Scientist: The target is a bacterial ParE-like toxin domain-containing protein: MKHLTLPRFWQCYHQLPKEIQALADKNYELLKVDPYHPSLHFKKVGRRKQLQSVRVGDSYRALGVEKSEGIVWFWIGTHGDYDAILAQK

The starting binder is a nanobody: EVQLVESGGGVVQPGGSLRLSCAASGFTLSDNLMYWYRQAAGIERELIARIRPDGSTKYVDSVKGRFTISRDNSENTMYLQMNSLRAEDTGLYYCAKFNLEDDEDPDWIWGQGTLVTVSS

Predicted starting complex, target first:
Amino acid sequence: MKHLTLPRFWQCYHQLPKEIQALADKNYELLKVDPYHPSLHFKKVGRRKQLQSVRVGDSYRALGVEKSEGIVWFWIGTHGDYDAILAQK
Amino acid sequence: EVQLVESGGGVVQPGGSLRLSCAASGFTLSDNLMYWYRQAAGIERELIARIRPDGSTKYVDSVKGRFTISRDNSENTMYLQMNSLRAEDTGLYYCAKFNLEDDEDPDWIWGQGTLVTVSS
């Protein structure tokens, strides 16, 4: 499974605390070699079946969309903002 | 169709104030996580503030205490009140949201931007 990132993901990423940026980097490497590692909580989310999420520490989440060639990560941010995104209509 | 239209930009002196508007159509603004971004010449857009559906707000440190995001849900409009403006606040200001419509790639929806110039 391939993992790709949009430029807009990096705009979100650079606003994170540096320690969270480092943890996101670690989780990206882990996602590539062991996507079902318990610490990732890699799963389908929301009402849209193609949305995917991973946990980045306790308080942060990343979102991606499943495509035929892999997952395209488009956002990373706080758990509260993640909940708001998933609930929007 | 989903659209965002910013307005209210202009030229002001340092220490001055402006109120920007972001008129939304094609969706209910109060059901969405909404953002304000700005872009100075030659750099990438930066997030400056956001408001959640529940009304909670967050600001980056450089604008905290000077900028206030608000909304008028009956007009489907979000605002950015900018006080104590500084030269470094000069830039093109955008409102934005994620578009999560079925059968389409998730993408940011941006307005065209409104220019704020702070000069003496």
């Amino acid at each position: 499974m391939k993992h790709l990132t949009l430029p807009r993901f990096w705009q979100c990423y650079h606003q994170l605390p540096k320690e969270i940026q480092a943890l996101a980097d670690k989780n990206y490497e882990l996602l590539k070699v062991d996507p079902y590692h318990p610490s990732l909580h890699f799963k389908k989310v929301g009402r849209r079946k193609q949305l995917q999420s991973v946990r980045v520490g306790d308080s942060y989440r990343a979102l991606g969309v499943e495509k035929s060639e892999g997952i395209v990560w488009f956002w990373i941010g706080t758990h509260g903002d993640y909940d708001a995104i998933l609930a929007q209509k | 169709e989903v659209q965002l239209v910013e307005s209210g930009g202009g030229v002001v002196q340092p220490g001055g104030s402006l109120r920007l508007s972001c008129a939304a159509s094609g969706f209910t603004l109060s059901d969405n996580l909404m953002y304000w971004y700005r872009q100075a010449a030659g750099i990438e857009r930066e997030l400056i503030a956001r408001i959640r559906p529940d009304g909670s707000t967050k600001y980056v440190d450089s604008v905290k205490g000077r900028f206030t995001i608000s909304r008028d849900n009956s007009e489907n409009t979000m605002y950015l009140q900018m006080n104590s403006l500084r030269a470094e606040d000069t830039g093109l200001y955008y409102c934005a949201k994620f578009n999560l419509e079925d059968d389409e790639d998730p993408d940011w929806i941006w307005g065209q931007g409104t220019l704020v110039t702070v000069s003496s």

How does it sit, numbering each chain sequentially?

Colleague: The structures and outcomes here are all computed predictions, and none has been measured. The binder's CDR3 lays Phe98, Leu100 and Pro106 over a hydrophobic patch formed by target Val65, Phe74, Trp75 and Ile85, while its aspartates pair with target Arg8, Arg48 and Lys67. In CDR2, Arg50 and Arg52 form salt bridges with target Asp81. In CDR1, Leu33 rests against target Asp81 and Ile85.

Scientist: What does P106F do in CDR3?

Colleague: By the model, binding is about as likely as before. Phenylalanine covers target Val65 and Phe74 just as proline does, while binder Asp105 loses its salt bridge to target Lys67. The start remains the parent, the best design so far, on which each step builds.

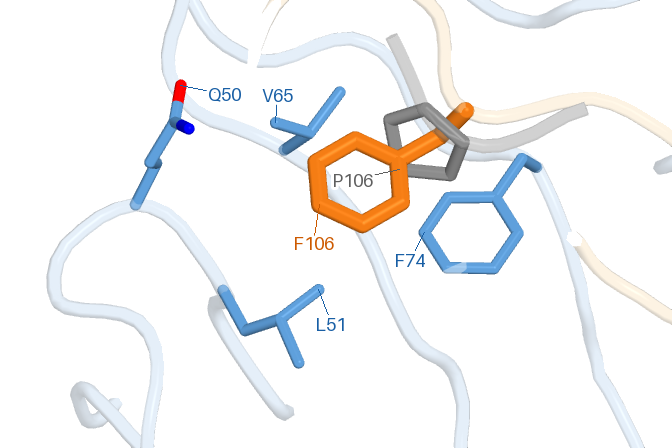
P106F, with the old side chain gray, the new one orange, and target Gln50, Leu51, Val65 and Phe74 blue. Throughout, dashed lines are the polar contacts of just the one model drawn; the description keeps to bonds found in a majority of the models.

Scientist: And D31L, in CDR1?

Colleague: The prediction hardly moves, so the parent stays. Either side chain only grazes target Gln88 and Lys89, probably leaving leucine little to bury.

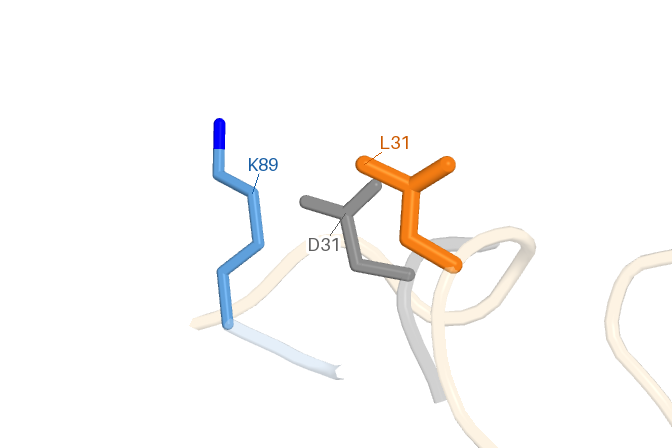
D31L beside target Lys89.

Scientist: What about R50Y in CDR2?

Colleague: The model finds it far less likely to bind. Arginine pairs with target Asp81, whereas the tyrosine variant cannot be placed reliably. Losing the positive charge is a plausible cause, and Arg50 stays.

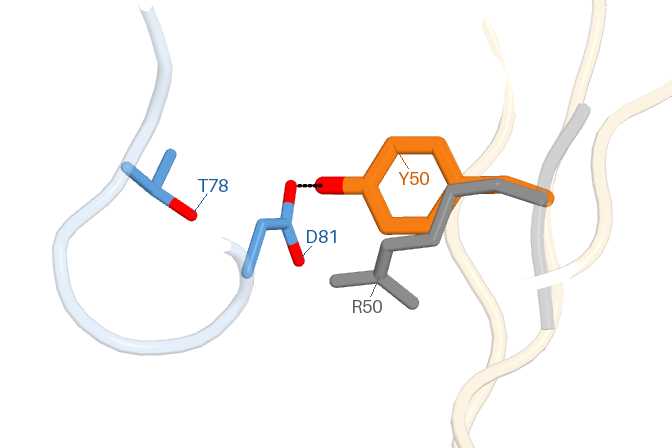
R50Y with target Thr78 and Asp81.

Scientist: How does L33F fare in CDR1?

Colleague: Binding becomes much less likely in the model. Leucine fits against target Asp81 and Ile85, with a backbone hydrogen bond to Gln88. The variant has no dependable pose, so I can only infer that the ring is too bulky.

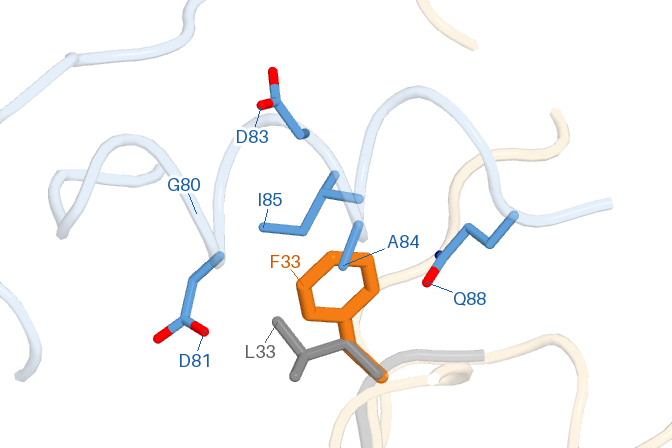
L33F laid onto the earlier pose, near target Asp81, Ala84, Ile85 and Gln88.

Scientist: And its neighbor, N32Y?

Colleague: It is predicted to be neither more nor less likely to bind, and is not kept. Tyrosine leans on target Gln88 as asparagine does, though binder Phe98 loses its backbone hydrogen bond to that residue.

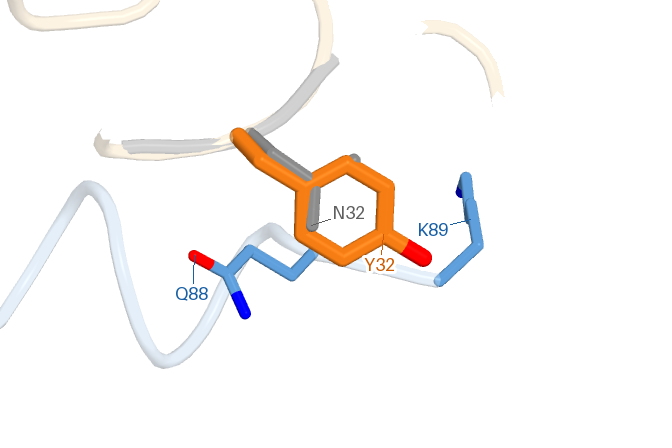
N32Y beside target Gln88 and Lys89.

Scientist: What comes of D103E+D107A in CDR3?

Colleague: This pair is more likely to bind, by the model, and becomes the parent. Asp103 has no lasting contact, but the longer glutamate reaches the target loop and hydrogen-bonds to its backbone from Arg47 through Gln50. Ala107 gives up the salt bridge to target Arg8, and binder Asp102 loses its own to target Arg48. The contacts point to Glu103, but this step cannot separate the mutations.

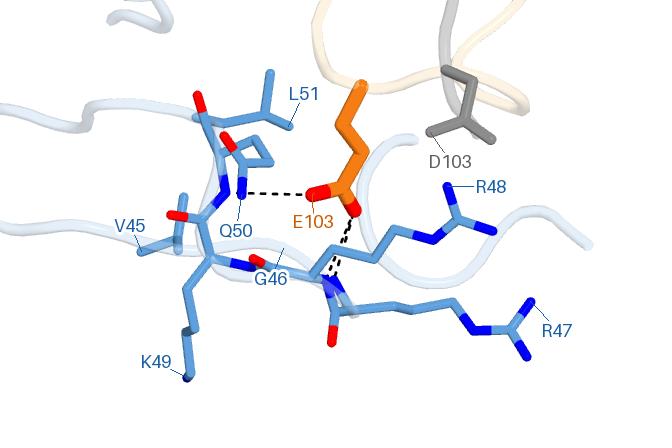
D103E, with the old binder laid onto the new pose, beside target Val45 through Leu51.

Scientist: What does R52Y do in this parent's CDR2?

Colleague: The modelled chance of binding holds level, so Arg52 stays. Arginine contacts target Thr78 and Gly80 and forms a salt bridge with Asp81. Tyrosine instead packs against Asp81 and hydrogen-bonds to it, apparently an even trade here.

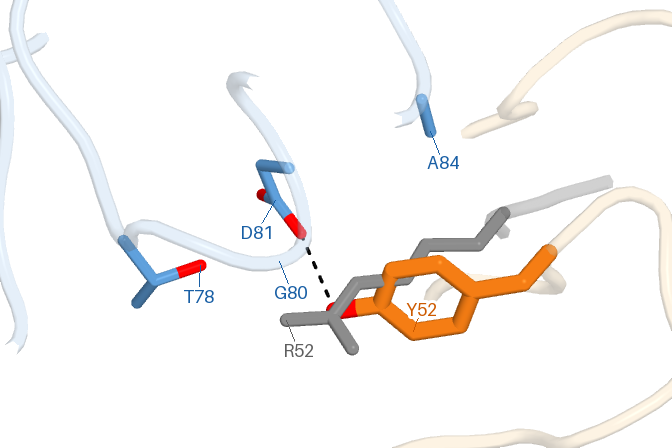
R52Y among target Thr78, Gly80, Asp81 and Ala84.

Scientist: And N32Y on this background?

Colleague: Now it is less likely to bind, by the model. Tyrosine retains the contact with target Gln88 and adds a hydrogen bond to the backbone of Lys89, so the contacts do not explain the decline.

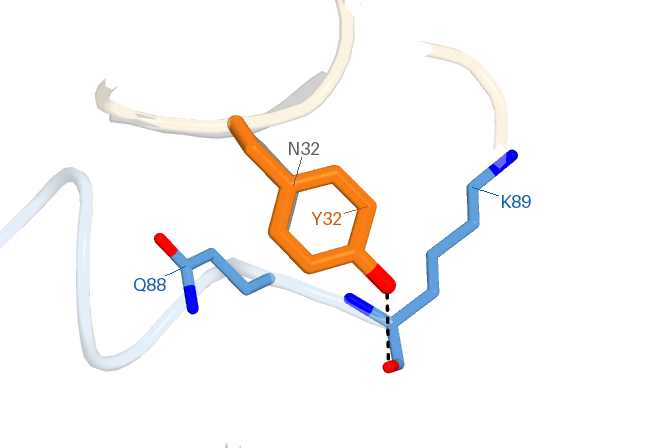
N32Y with target Gln88 and Lys89.

Scientist: How about R52H?

Colleague: The model sees no real difference, and the parent stands. Histidine touches target Gly80 and hydrogen-bonds to Asp81, which may make up for arginine's salt bridge.

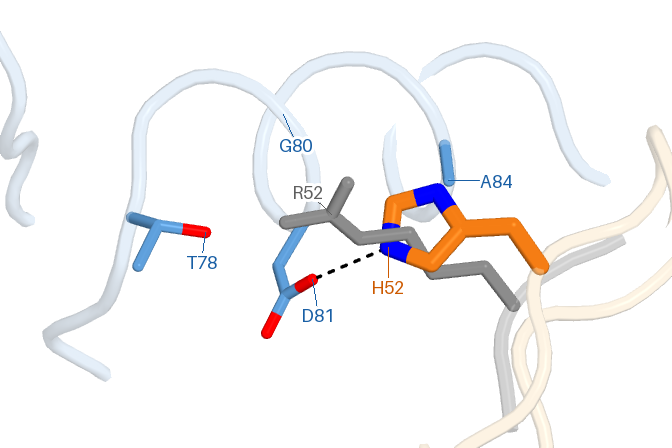
R52H near target Thr78, Gly80, Asp81 and Ala84.

Scientist: What happens with D31L+E103G?

Colleague: Predicted binding becomes less likely. Position 31 still only brushes the target, while glycine loses all of Glu103's hold on the target loop, and binder Glu104 lets go of target Gln50 and Lys67. Since D31L alone is neutral on the starting design, E103G is the likelier cause.

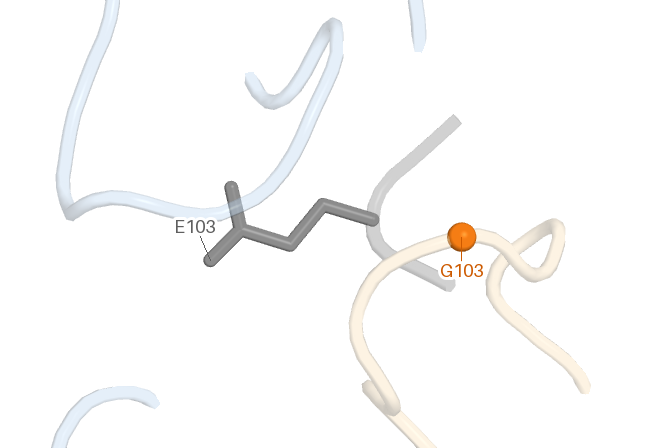
E103G, with the old binder laid onto the new pose and no target residue close enough to draw.

Scientist: And N32H?

Colleague: It is about as likely to bind as the parent, by the model, and is set aside. Histidine simply takes over asparagine's contact with target Gln88.

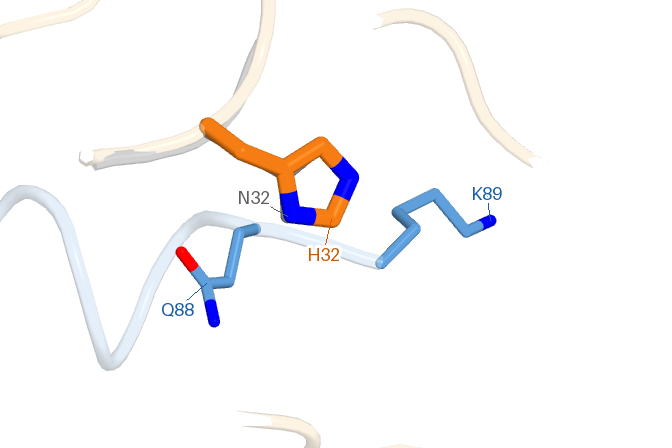
N32H beside target Gln88 and Lys89.

Scientist: What about R52K?

Colleague: The model rates it less likely to bind. Lysine keeps the charge but only skims target Gly80, Asp81 and Ala84, without arginine's salt bridge or its hydrogen bond to Thr78. Since tyrosine and histidine are tolerated, a flat group that hydrogen-bonds to Asp81 seems to matter more than charge.

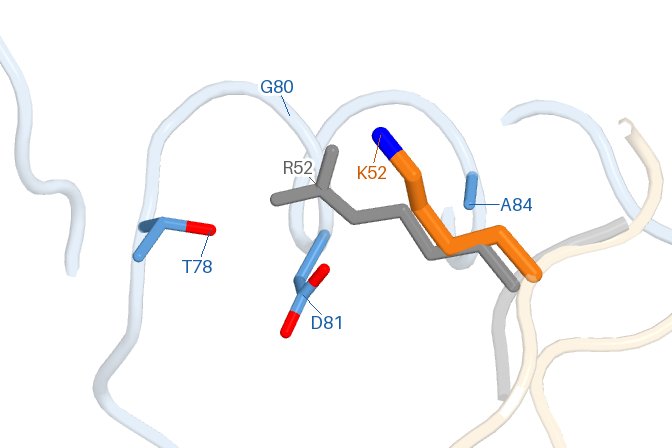
R52K with target Thr78, Gly80, Asp81 and Ala84.

Scientist: How does N32H+E104Q compare?

Colleague: It ties with the parent in predicted likelihood of binding, so neither mutation is kept. His32 adds a hydrogen bond to target Gln88, while binder Glu103 loses some loop contacts. In CDR3, Gln104 preserves glutamate's packing against target Gln50 and backbone hydrogen bond to Lys67, suggesting that charge is dispensable there.

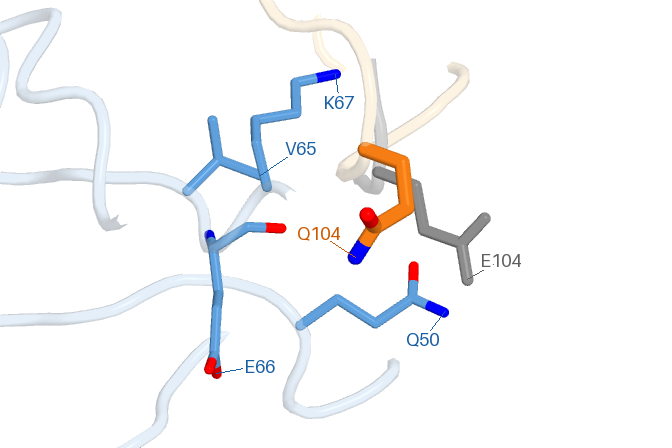
E104Q near target Gln50, Val65, Glu66 and Lys67.

Scientist: What does F98I do in CDR3?

Colleague: It makes binding more likely, by the model, and is carried forward. In the parent, phenylalanine reaches only Phe74 of the target's hydrophobic patch, whereas isoleucine meets Phe74, Trp75 and Ile85. Binder Trp108 also gains a hydrogen bond to the backbone of target Phe74, although Glu103 loses part of its hold. The smaller, branched side chain may let the loop settle more closely.

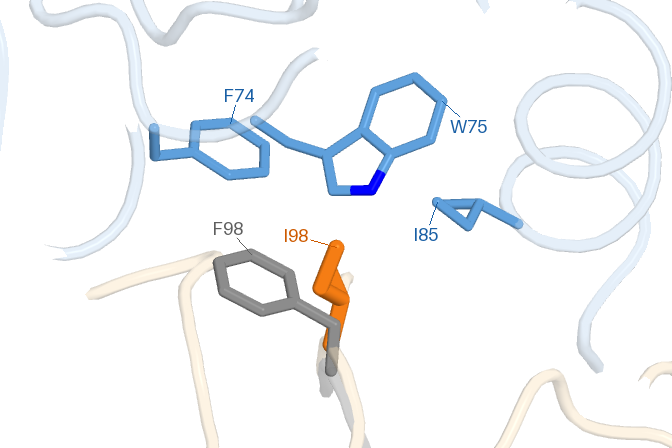
F98I against target Phe74, Trp75 and Ile85.

Scientist: And L33H+W108R, across CDR1 and CDR3?

Colleague: That variant is far less likely to bind, according to the model, and has no trustworthy pose. In the parent, Leu33 packs against target Asp81 and Ile85, and Trp108 against target Arg8, Cys12 and Trp75. Polar replacements could disrupt either site, and the blame cannot be divided.

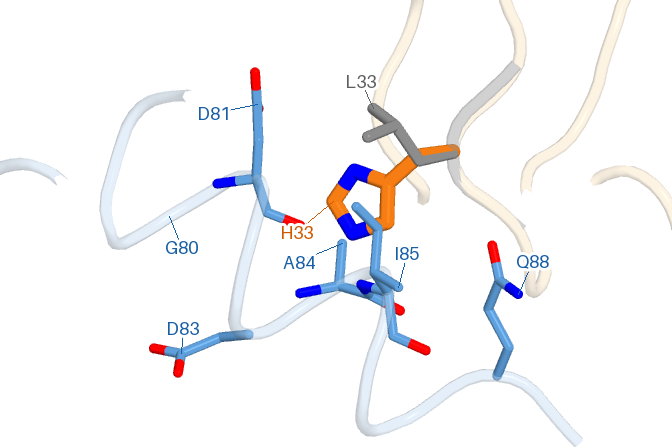
L33H laid onto the earlier pose, near target Asp81, Ala84, Ile85 and Gln88.

Scientist: What about D102S in CDR3?

Colleague: The computed outlook is essentially unchanged, as is the parent. Aspartate only grazes target Arg48, and serine has no stable contact. Binder Glu101 picks up a salt bridge to that arginine without evident benefit.

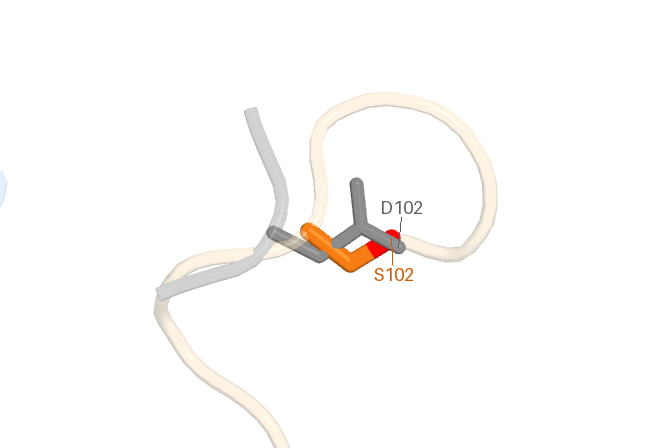
D102S, with no target residue close enough to draw.

Scientist: How does A107D, restoring the starting residue, fare?

Colleague: By the model it is more likely to bind, and it becomes the parent. Where alanine has no steady partner, aspartate recovers the salt bridge to target Arg8, and binder Asp105 pairs with target Lys67 again. This suggests that D103E carries the earlier pair despite D107A.

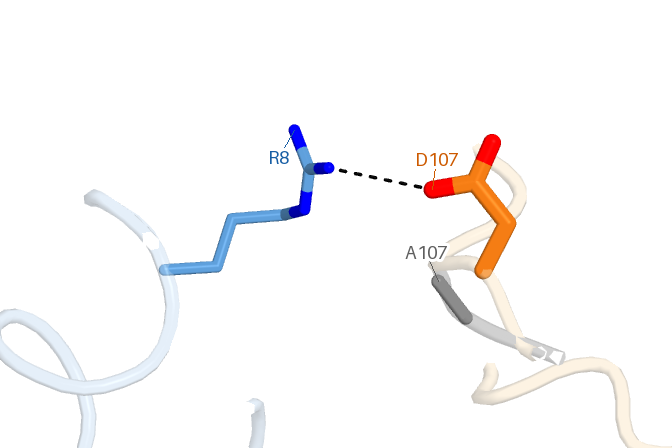
A107D beside target Arg8.

Scientist: And R52Y, with Ile98 and Asp107 in place?

Colleague: Here the model makes it more likely to bind, and it is kept. Tyrosine replaces the salt bridge to target Asp81 with a hydrogen bond and packs against both Asp81 and Ala84. Binder Tyr35 switches its hydrogen bond from target Trp75 to Asp81. That bond to Asp81 and Tyr52's contact with Ala84 do not appear in the earlier R52Y step, which may explain the different result.

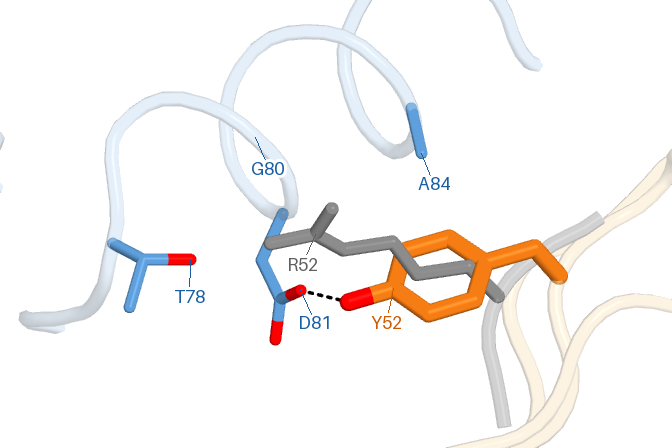
R52Y among target Thr78, Gly80, Asp81 and Ala84.

Scientist: What does the reversal I98F do?

Colleague: Binding is far less likely, by the model, so Ile98 stays. Both residues touch target Phe74, Trp75 and Ile85. Elsewhere, some contacts appear, while binder Asn32 loses a hydrogen bond to target Gln88 and framework Glu44 loses contacts with target Gln11 and His14. The ring may shift how the binder sits, but the local contacts do not explain so large a drop.

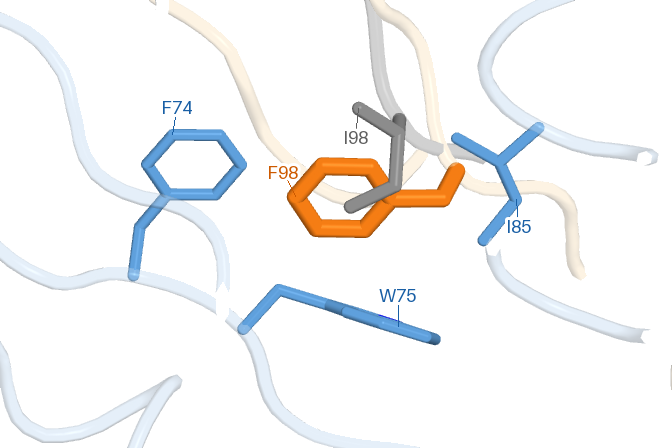
I98F against target Phe74, Trp75 and Ile85.

Scientist: Which design is best overall?

Colleague: The one carrying R52Y+F98I+D103E, which has a confidently predicted interface and is far more likely to bind than the start, by the model: EVQLVESGGGVVQPGGSLRLSCAASGFTLSDNLMYWYRQAAGIERELIARIYPDGSTKYVDSVKGRFTISRDNSENTMYLQMNSLRAEDTGLYYCAKINLEDEEDPDWIWGQGTLVTVSS

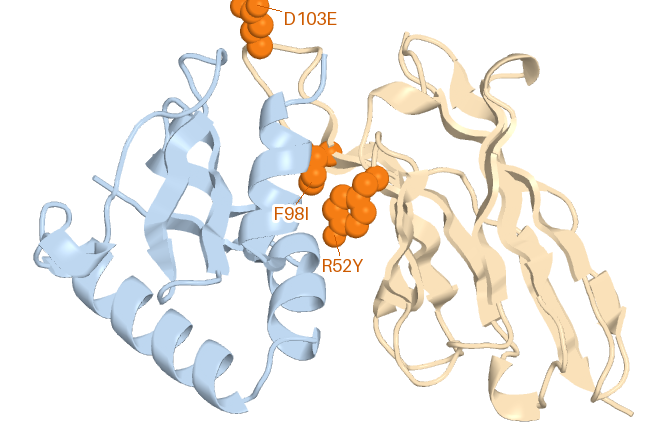
The final complex, with the target pale blue, the binder pale orange and the side chains from R52Y+F98I+D103E as orange spheres.

Scientist: So what does this target want from a binder?

Colleague: The predictions favor hydrophobic cover for target Phe74, Trp75 and Ile85, supplied by binder Ile98, Leu100, Trp108 and Leu33. Around target Asp81, they favor arginine at binder position 50 and a flat hydrogen-bonding side chain at 52, with tyrosine ahead once Ile98 and Asp107 are present. Acidic CDR3 residues suit the target's basic sites: Asp107 for Arg8, Asp105 for Lys67, and a glutamate at 103 long enough to reach the Arg48 loop.

They argue against phenylalanine at binder positions 33 and 98, tyrosine at 50, lysine at 52, the pair L33H+W108R and probably glycine at 103. The mutations tried at 31, 32, 102, 104 and 106 bring no predicted gain, and tyrosine at 32 can be a liability.